Substitutions in a minibinder against a DUF1877 family protein

The target was a DUF1877 family protein from Micrococcaceae.

Target sequence: MKDTYDAVGQLQLDNPRDWYSAEELNLLLEDPEPSEELWWNTTATREWEQLVSVPQIAQVLQLVTEEGHTFQIEGEEPIDKYAQGARLADGNFMLELAVIDGCAYNMRIAHGPNADQASSHPDEDVEAYGPQSLTLAQTYEVLAGWVSGKGLPPGYGGSIHIYG

Starting minibinder, 85 residues: SRYEITMEDFEELEEEIEEAIKKVKSPKKKEDLEVLLSRLEDLEEKFEEFIEENLEENENLRKKLENRYYFIEEVLEMVIEDMKR

Computed backbone of the complex, before any changes:
């Protein structure tokens, strides 16, 4: 289970920004002891099935075929992190990763030209992220890293919505 | 930062999906909305179990269920917006 105290302070989550880089989100997302037992479902399969390998994620995403169809991936109880997403009208995915520790920190992922360069952002509010609409390949890349506890790869970032 | 979700909220969102189902003419979109409604009903069942158990581990479950509720609401809004095109 990841302790988010340091991340909350470093990211000043009591006054959240509109966007965060991969490096910043990885303060929440990196997990040195990732769960070995993950379960998934989709709109088409509905029932939970165990994720048997990281490459299987690509097959899971291929089952999410229609706009409004969803997928979910989560571990065993107690629930402290999970992933969810949906097929969008443009044929891409909306992807969210959540961490629960005191609050639920829900991160919607974006891919963009400056998403991985938080330290280079000036004081002014410059667009540093791309759309929150990921191709299947991009969604897979993010989920593979998330499952492995490695966080987001370079070129990603996102927004945070806080519950609780 | 969001309001706590109640059983009444589930009932209201279910009504929204049911209204969308009545309005849609496409059998495929109707089926997709029926699946969405089924997912919301499954989520509601888990939320009801959370209320009955009221344990510390249930606090994390509550937050997950609330996040999932808003996820479903957003998916509904996306489908409704596409129907207008």
């Amino acid at each position: 289970m990841k302790d988010t105290y340091d991340a909350v302070g470093q990211l000043q989550l009591d006054n959240p920004r509109d966007w965060y880089s991969a490096e910043e989100l990885n303060l929440l997302l990196e997990d040195p002891e990732p769960s070995e037992e993950l379960w998934w479902n989709t709109t088409a399969t509905r029932e939970w099935e165990q994720l048997v390998s990281v490459p299987q994620i690509a097959q899971v995403l291929q089952l999410v075929t229609e706009e409004g169809h969803t997928f979910q991936i989560e571990g065993e109880e107690p629930i402290d992190k999970y992933a969810q997403g949906a097929r969008l009208a443009d044929g891409n995915f909306m992807l969210e990763l959540a961490v629960i520790d005191g609050c639920a920190y829900n991160m919607r992922i974006a891919h963009g030209p400056n998403a991985d360069q938080a330290s280079s952002h000036p004081d002014e509010d410059v667009e540093a992220y791309g759309p929150q609409s990921l191709t299947l390949a991009q969604t897979y890349e993010v989920l593979a890293g998330w499952v492995s506890g490695k966080g987001l790869p370079p070129g990603y970032g996102g927004s945070i919505h806080i519950y609780g | 930062s969001r309001y706590e979700i109640t059983m009444e909220d589930f009932e209201e969102l279910e009504e929204e999906i049911e209204e969308a189902i009545k309005k849609v003419k496409s059998p495929k979109k109707k089926e997709d909305l029926e699946v969405l409604l089924s997912r919301l009903e499954d989520l509601e069942e888990k939320f009801e179990e959370f209320i009955e158990e009221n344990l510390e581990e249930n606090e994390n479950l509550r937050k997950k269920l609330e996040n999932r509720y808003y996820f479903i609401e957003e998916v509904l809004e996306m489908v409704i917006e596409d129907m207008k095109r």

All structures and binding effects described here were computed, and only experiments could confirm them.

The starting design laid its second and third helices across the target's strands. On helix 2, Ser38 and Asp42 engaged target Arg46. On helix 3, Asn67 and Arg68 hydrogen-bonded to strand residues, while Phe71 rested against target Thr70, Gln84, Gly85, Ala86 and Met94. Each variant was made from, and compared with, the incumbent, the best design so far. Residues belong to the binder unless assigned to the target.

1. Glycine in place of Ser38 and glutamine in place of Arg68 were predicted to be neutral. Position 38 lost its hydrogen bond to target Arg46, and Gln68 only grazed the arginine's partners, target Gln72, Glu74 and Gln84. These polar links may have gained little over interactions with water.

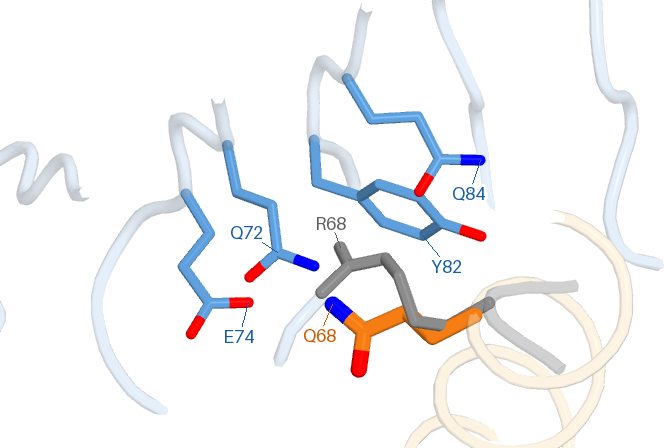
Glutamine (orange) in place of Arg68 (gray), with target Gln72, Glu74, Tyr82 and Gln84 (blue). Here and below, any dashes link polar atoms that lie close in one sampled model; some don't hold up in repeat predictions, and the text doesn't count them.

2. Tyrosines in place of Arg2 and Lys63, with valine in place of Tyr70, were predicted to be strongly beneficial. Lys63 had touched target Ile100, Gly102 and Cys103; Tyr63 lay against target Cys103, Ala104, Tyr163 and Gly164. Val70 still met target Tyr163, and Tyr2, in a loop, made little contact. The new aromatic packing was a plausible cause, though not isolated. This variant became the incumbent.

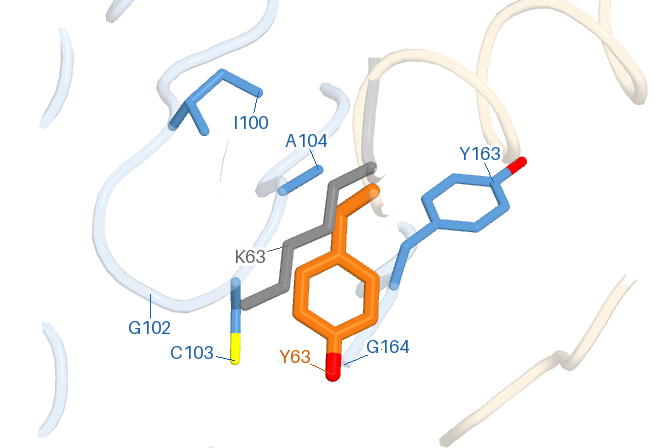
Tyrosine in place of Lys63, with target Cys103, Ala104, Tyr163 and Gly164.

3. With glutamate in place of Asp32, tryptophan in place of Phe71 and glutamine in place of Glu77, predicted affinity was much lower. Position 32, on helix 2, lost its hydrogen bond to target His69 and approached the like charges of target Glu66 and Glu67. Trp71 kept the phenylalanine's partners and added target Gln72, while position 77 made no lasting contact. Repulsion or crowding could have been responsible.

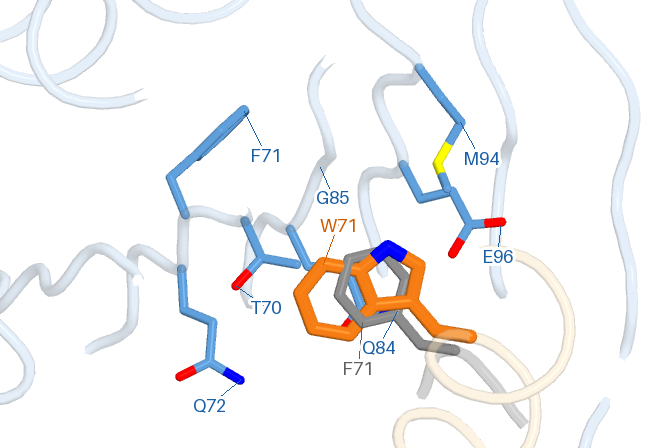
Tryptophan in place of Phe71, with target Thr70, Gln72, Gln84 and Met94.

4. Phenylalanine in place of Val35, with isoleucines in place of Phe71 and Met78, was predicted to destabilize the complex severely. Val35 had touched target Thr43 and Arg46, Phe71 the strands around target Gly85, and Met78 target Glu67 and Leu88. The variant could not be placed reliably, so disrupted packing remained a conjecture.

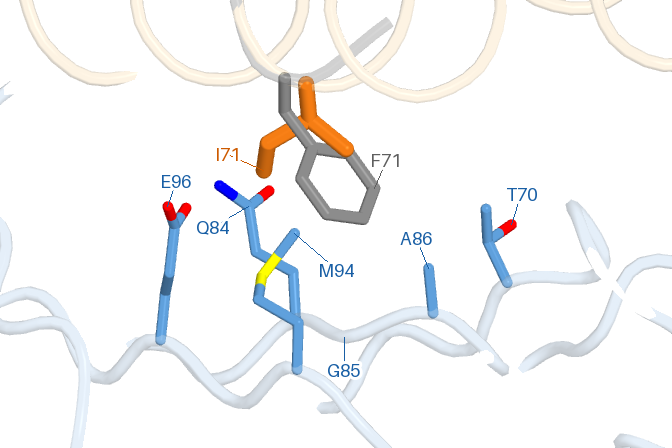
Isoleucine in place of Phe71, overlaid on the incumbent's pose, with target Thr70, Gln84, Gly85 and Met94.

5. For asparagine in place of Asp32 and arginine in place of Lys64, the predicted effect was positive. Asn32 kept the hydrogen bond to target His69 and added one to the backbone of target Glu67; a neutral amide may have suited this acidic loop. Arg64 moved a salt bridge from target Glu74 to Glu77 and added packing against target Ile100. Both substitutions were carried forward.

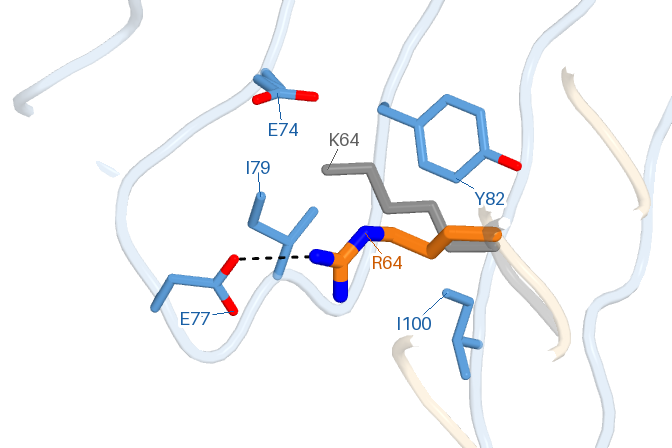
Arginine in place of Lys64, with target Glu74, Glu77, Ile79, Tyr82 and Ile100.

6. Tyrosine in place of Ser38, phenylalanine in place of Tyr63 and glutamine in place of Asn67 were predicted to be deleterious. Phe63 kept the same neighbors, and Gln67 added hydrogen bonds to target Gln84 and Glu96. Target Arg46, now against Tyr38, lost its bonds to positions 38 and 42, which may have outweighed those additions.

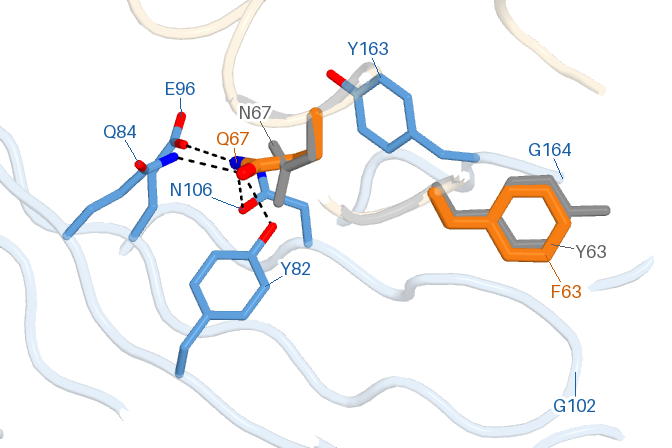
Glutamine in place of Asn67 and phenylalanine in place of Tyr63, with target Tyr82, Gln84, Glu96 and Tyr163.

7. Alanine in place of Val35 and aspartate in place of Glu74 were predicted to stabilize the complex. Ala35 largely withdrew from target Thr43, and Asn32 lost its bond to target His69. Asp74, like the glutamate, paired with target Arg108 near the like charge of target Glu96. The contacts did not explain the gain, but this variant became the incumbent.

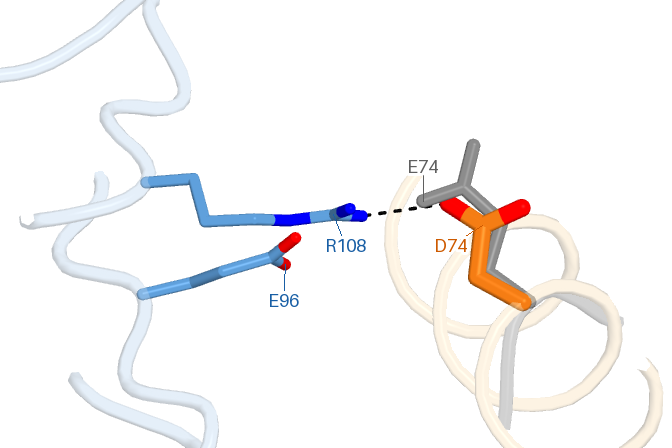
Aspartate in place of Glu74, with target Glu96 and Arg108.

8. Histidine in place of Lys29, with glutamates in place of Ser38 and Arg64, left predicted affinity about the same. Glu38 turned a hydrogen bond with target Arg46 into a salt bridge, whereas Glu64 lost the bridge to target Glu77 and sat near acidic target Glu74. His29 stayed peripheral. Gain and loss may have cancelled.

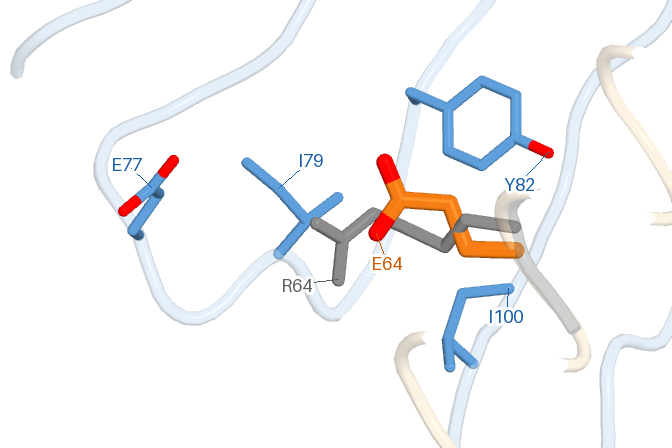
Glutamate in place of Arg64, with target Glu77, Ile79, Tyr82 and Ile100.

9. Serine in place of Asn67 and isoleucine in place of Val79 were predicted to be neutral. Serine preserved the hydrogen bonds to target Tyr82 and Asn106 and added one to target Gln84, suggesting that a hydroxyl could stand in for the amide. Ile79, late in helix 3, touched target Glu67 as valine had.

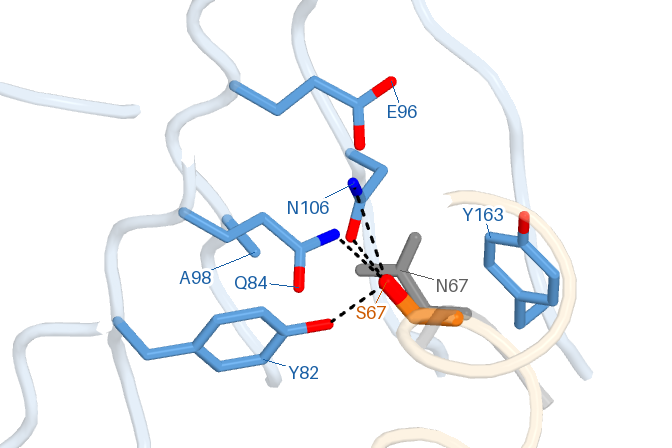
Serine in place of Asn67, with target Tyr82, Gln84, Asn106 and Tyr163.

10. With aspartate in place of Glu66 and isoleucine in place of Val79, predicted affinity hardly moved. These conservative changes on helix 3 retained their respective partners, target Tyr163 and Glu67. A new salt bridge from Lys29 to target Glu67 brought no evident benefit.

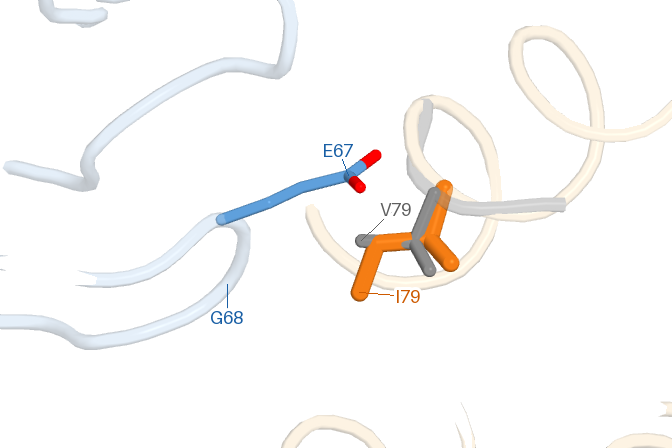
Isoleucine in place of Val79, with target Glu67 and Gly68.

11. Aspartate in place of Asn60, methionine in place of Arg64 and glutamate in place of Asp82 had a strongly negative predicted effect. Asn60 had bonded to the backbone of target Ile79, Arg64 had paired with target Glu77, and Asp82 had lain beside target Glu67. No dependable binding arrangement emerged. Added negative charge may have hurt, although Glu64 had been tolerated in variant 8.

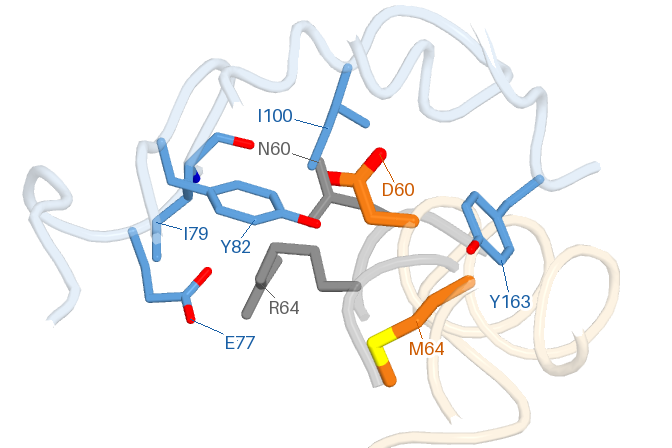
Methionine in place of Arg64 and aspartate in place of Asn60, overlaid on the incumbent's pose, with target Glu77, Ile79 and Ile100.

12. Lysine in place of Asn60 and serine in place of Asn67 were predicted to be neutral. Lys60 gave up the backbone bond to target Ile79 but stayed against target Ile100, so that bond appeared dispensable. Ser67 again retained the asparagine's hydrogen-bonding partners.

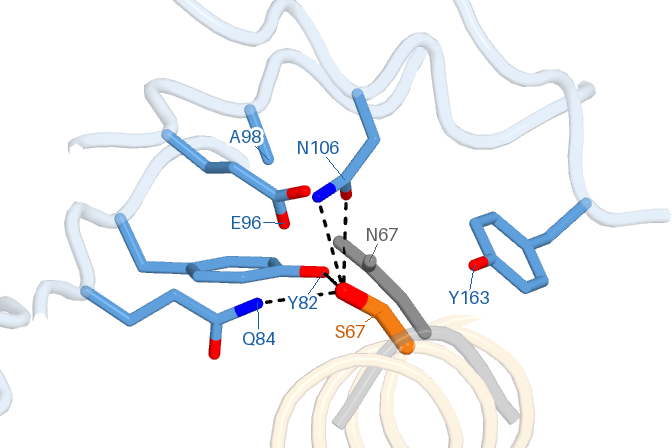
Serine in place of Asn67, among target Tyr82, Gln84, Glu96 and Asn106.

13. With lysine in place of Asn32, tryptophan in place of Asn60 and tyrosine in place of Glu66, predicted affinity was lower. Lys32 traded the backbone bond to target Glu67 for a salt bridge, while Lys28 lost its bridge to target Glu66. Trp60 spread over target Pro78, Ile79, Asp80 and Ile100 without the former hydrogen bond, and Tyr66 stayed on target Tyr163. The broader packing apparently did not offset the losses.

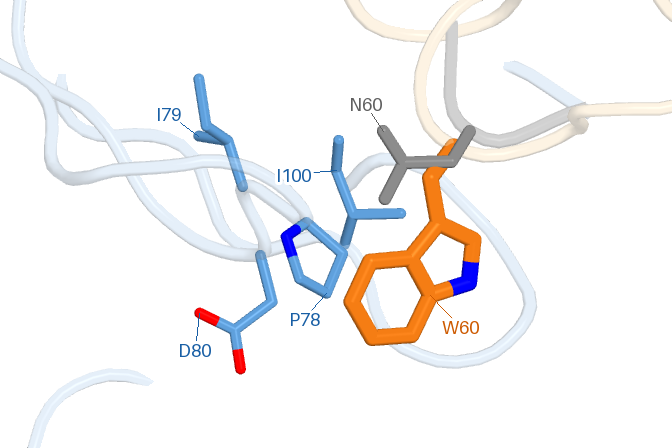
Tryptophan in place of Asn60, with target Pro78, Ile79, Asp80 and Ile100.

14. For glutamate in place of Lys23 and lysine in place of Asn60, the predicted effect was negligible. Position 23, on helix 1, remained outside the interface. Lys60 exchanged the backbone bond to target Ile79 for a salt bridge to target Asp80, seemingly an even trade.

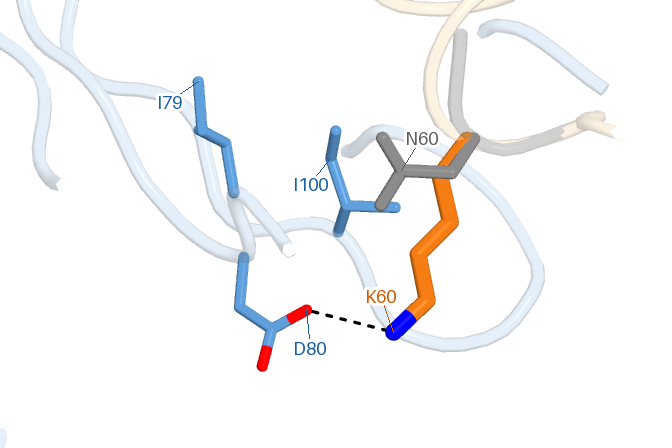
Lysine in place of Asn60, with target Ile79, Asp80 and Ile100.

15. Aspartate in place of Glu66 and serine in place of Asn67 were predicted to be neutral. Both shorter side chains still reached target Tyr163, and serine bonded to target Tyr82, Gln84 and Asn106, so little seemed to have been sacrificed.

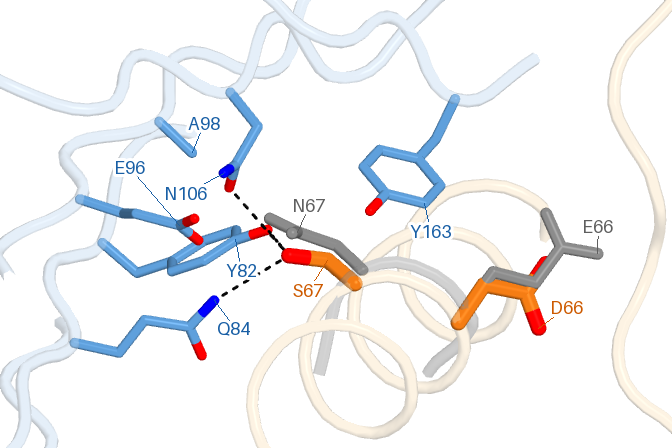
Serine in place of Asn67 and aspartate in place of Glu66, with target Tyr82, Gln84, Asn106 and Tyr163.

16. Histidine in place of Arg64, arginine in place of Asn67 and valine in place of Arg68 were predicted to be strongly deleterious. His64 and Arg67 both engaged target Glu74, but the three positions lost their respective bonds to target Glu77, Asn106 and Gln72. Since variant 1 had tolerated losing the bonds of Arg68, a bulky residue at 67 was a reasonable, unproven suspect.

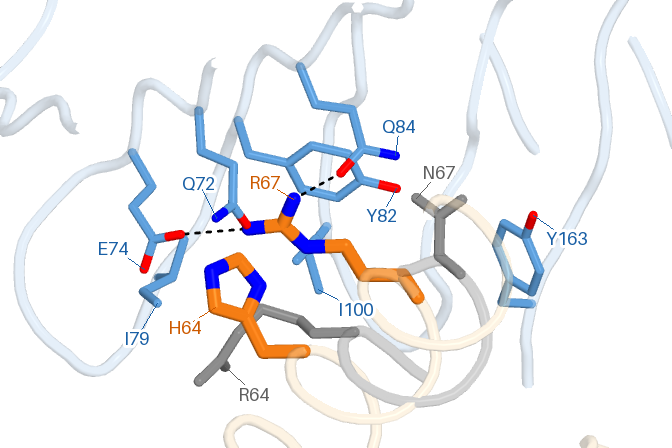
Arginine in place of Asn67 and histidine in place of Arg64, with target Glu74, Ile79, Tyr82 and Gln84.

The best design overall was variant 7, with much higher predicted affinity than the start. It carried Tyr2, Asn32, Ala35, Tyr63, Arg64, Val70 and Asp74.

Final sequence: SYYEITMEDFEELEEEIEEAIKKVKSPKKKENLEALLSRLEDLEEKFEEFIEENLEENENLRYRLENRYVFIEDVLEMVIEDMKR

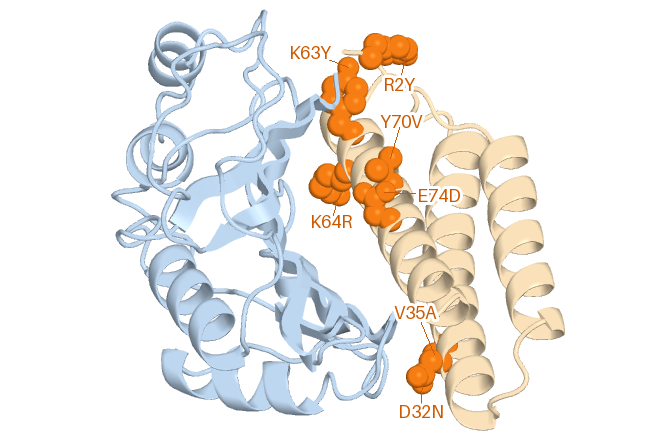
The final complex, with the target pale blue, the binder pale orange and the side chains that differ from the start as orange spheres.

The predictions favored an interface carried mainly by helix 3: tyrosine at 63 and valine at 70 against target Tyr163, arginine at 64 near target Glu77, a small hydrogen-bonding residue (asparagine or serine) at 67, phenylalanine at 71 on the strands, and aspartate at 74 facing target Arg108. On helix 2 they favored a neutral amide at 32 and a small residue at 35, with Asp42 retained opposite target Arg46. They disfavored combinations containing longer side chains at 67, tryptophan or isoleucine at 71, glutamate or lysine at 32, aromatics at 35 or 38, and aspartate or tryptophan at 60. Because substitutions always came in groups, each preference remained an inference, and an extra polar contact was no assurance of higher predicted affinity.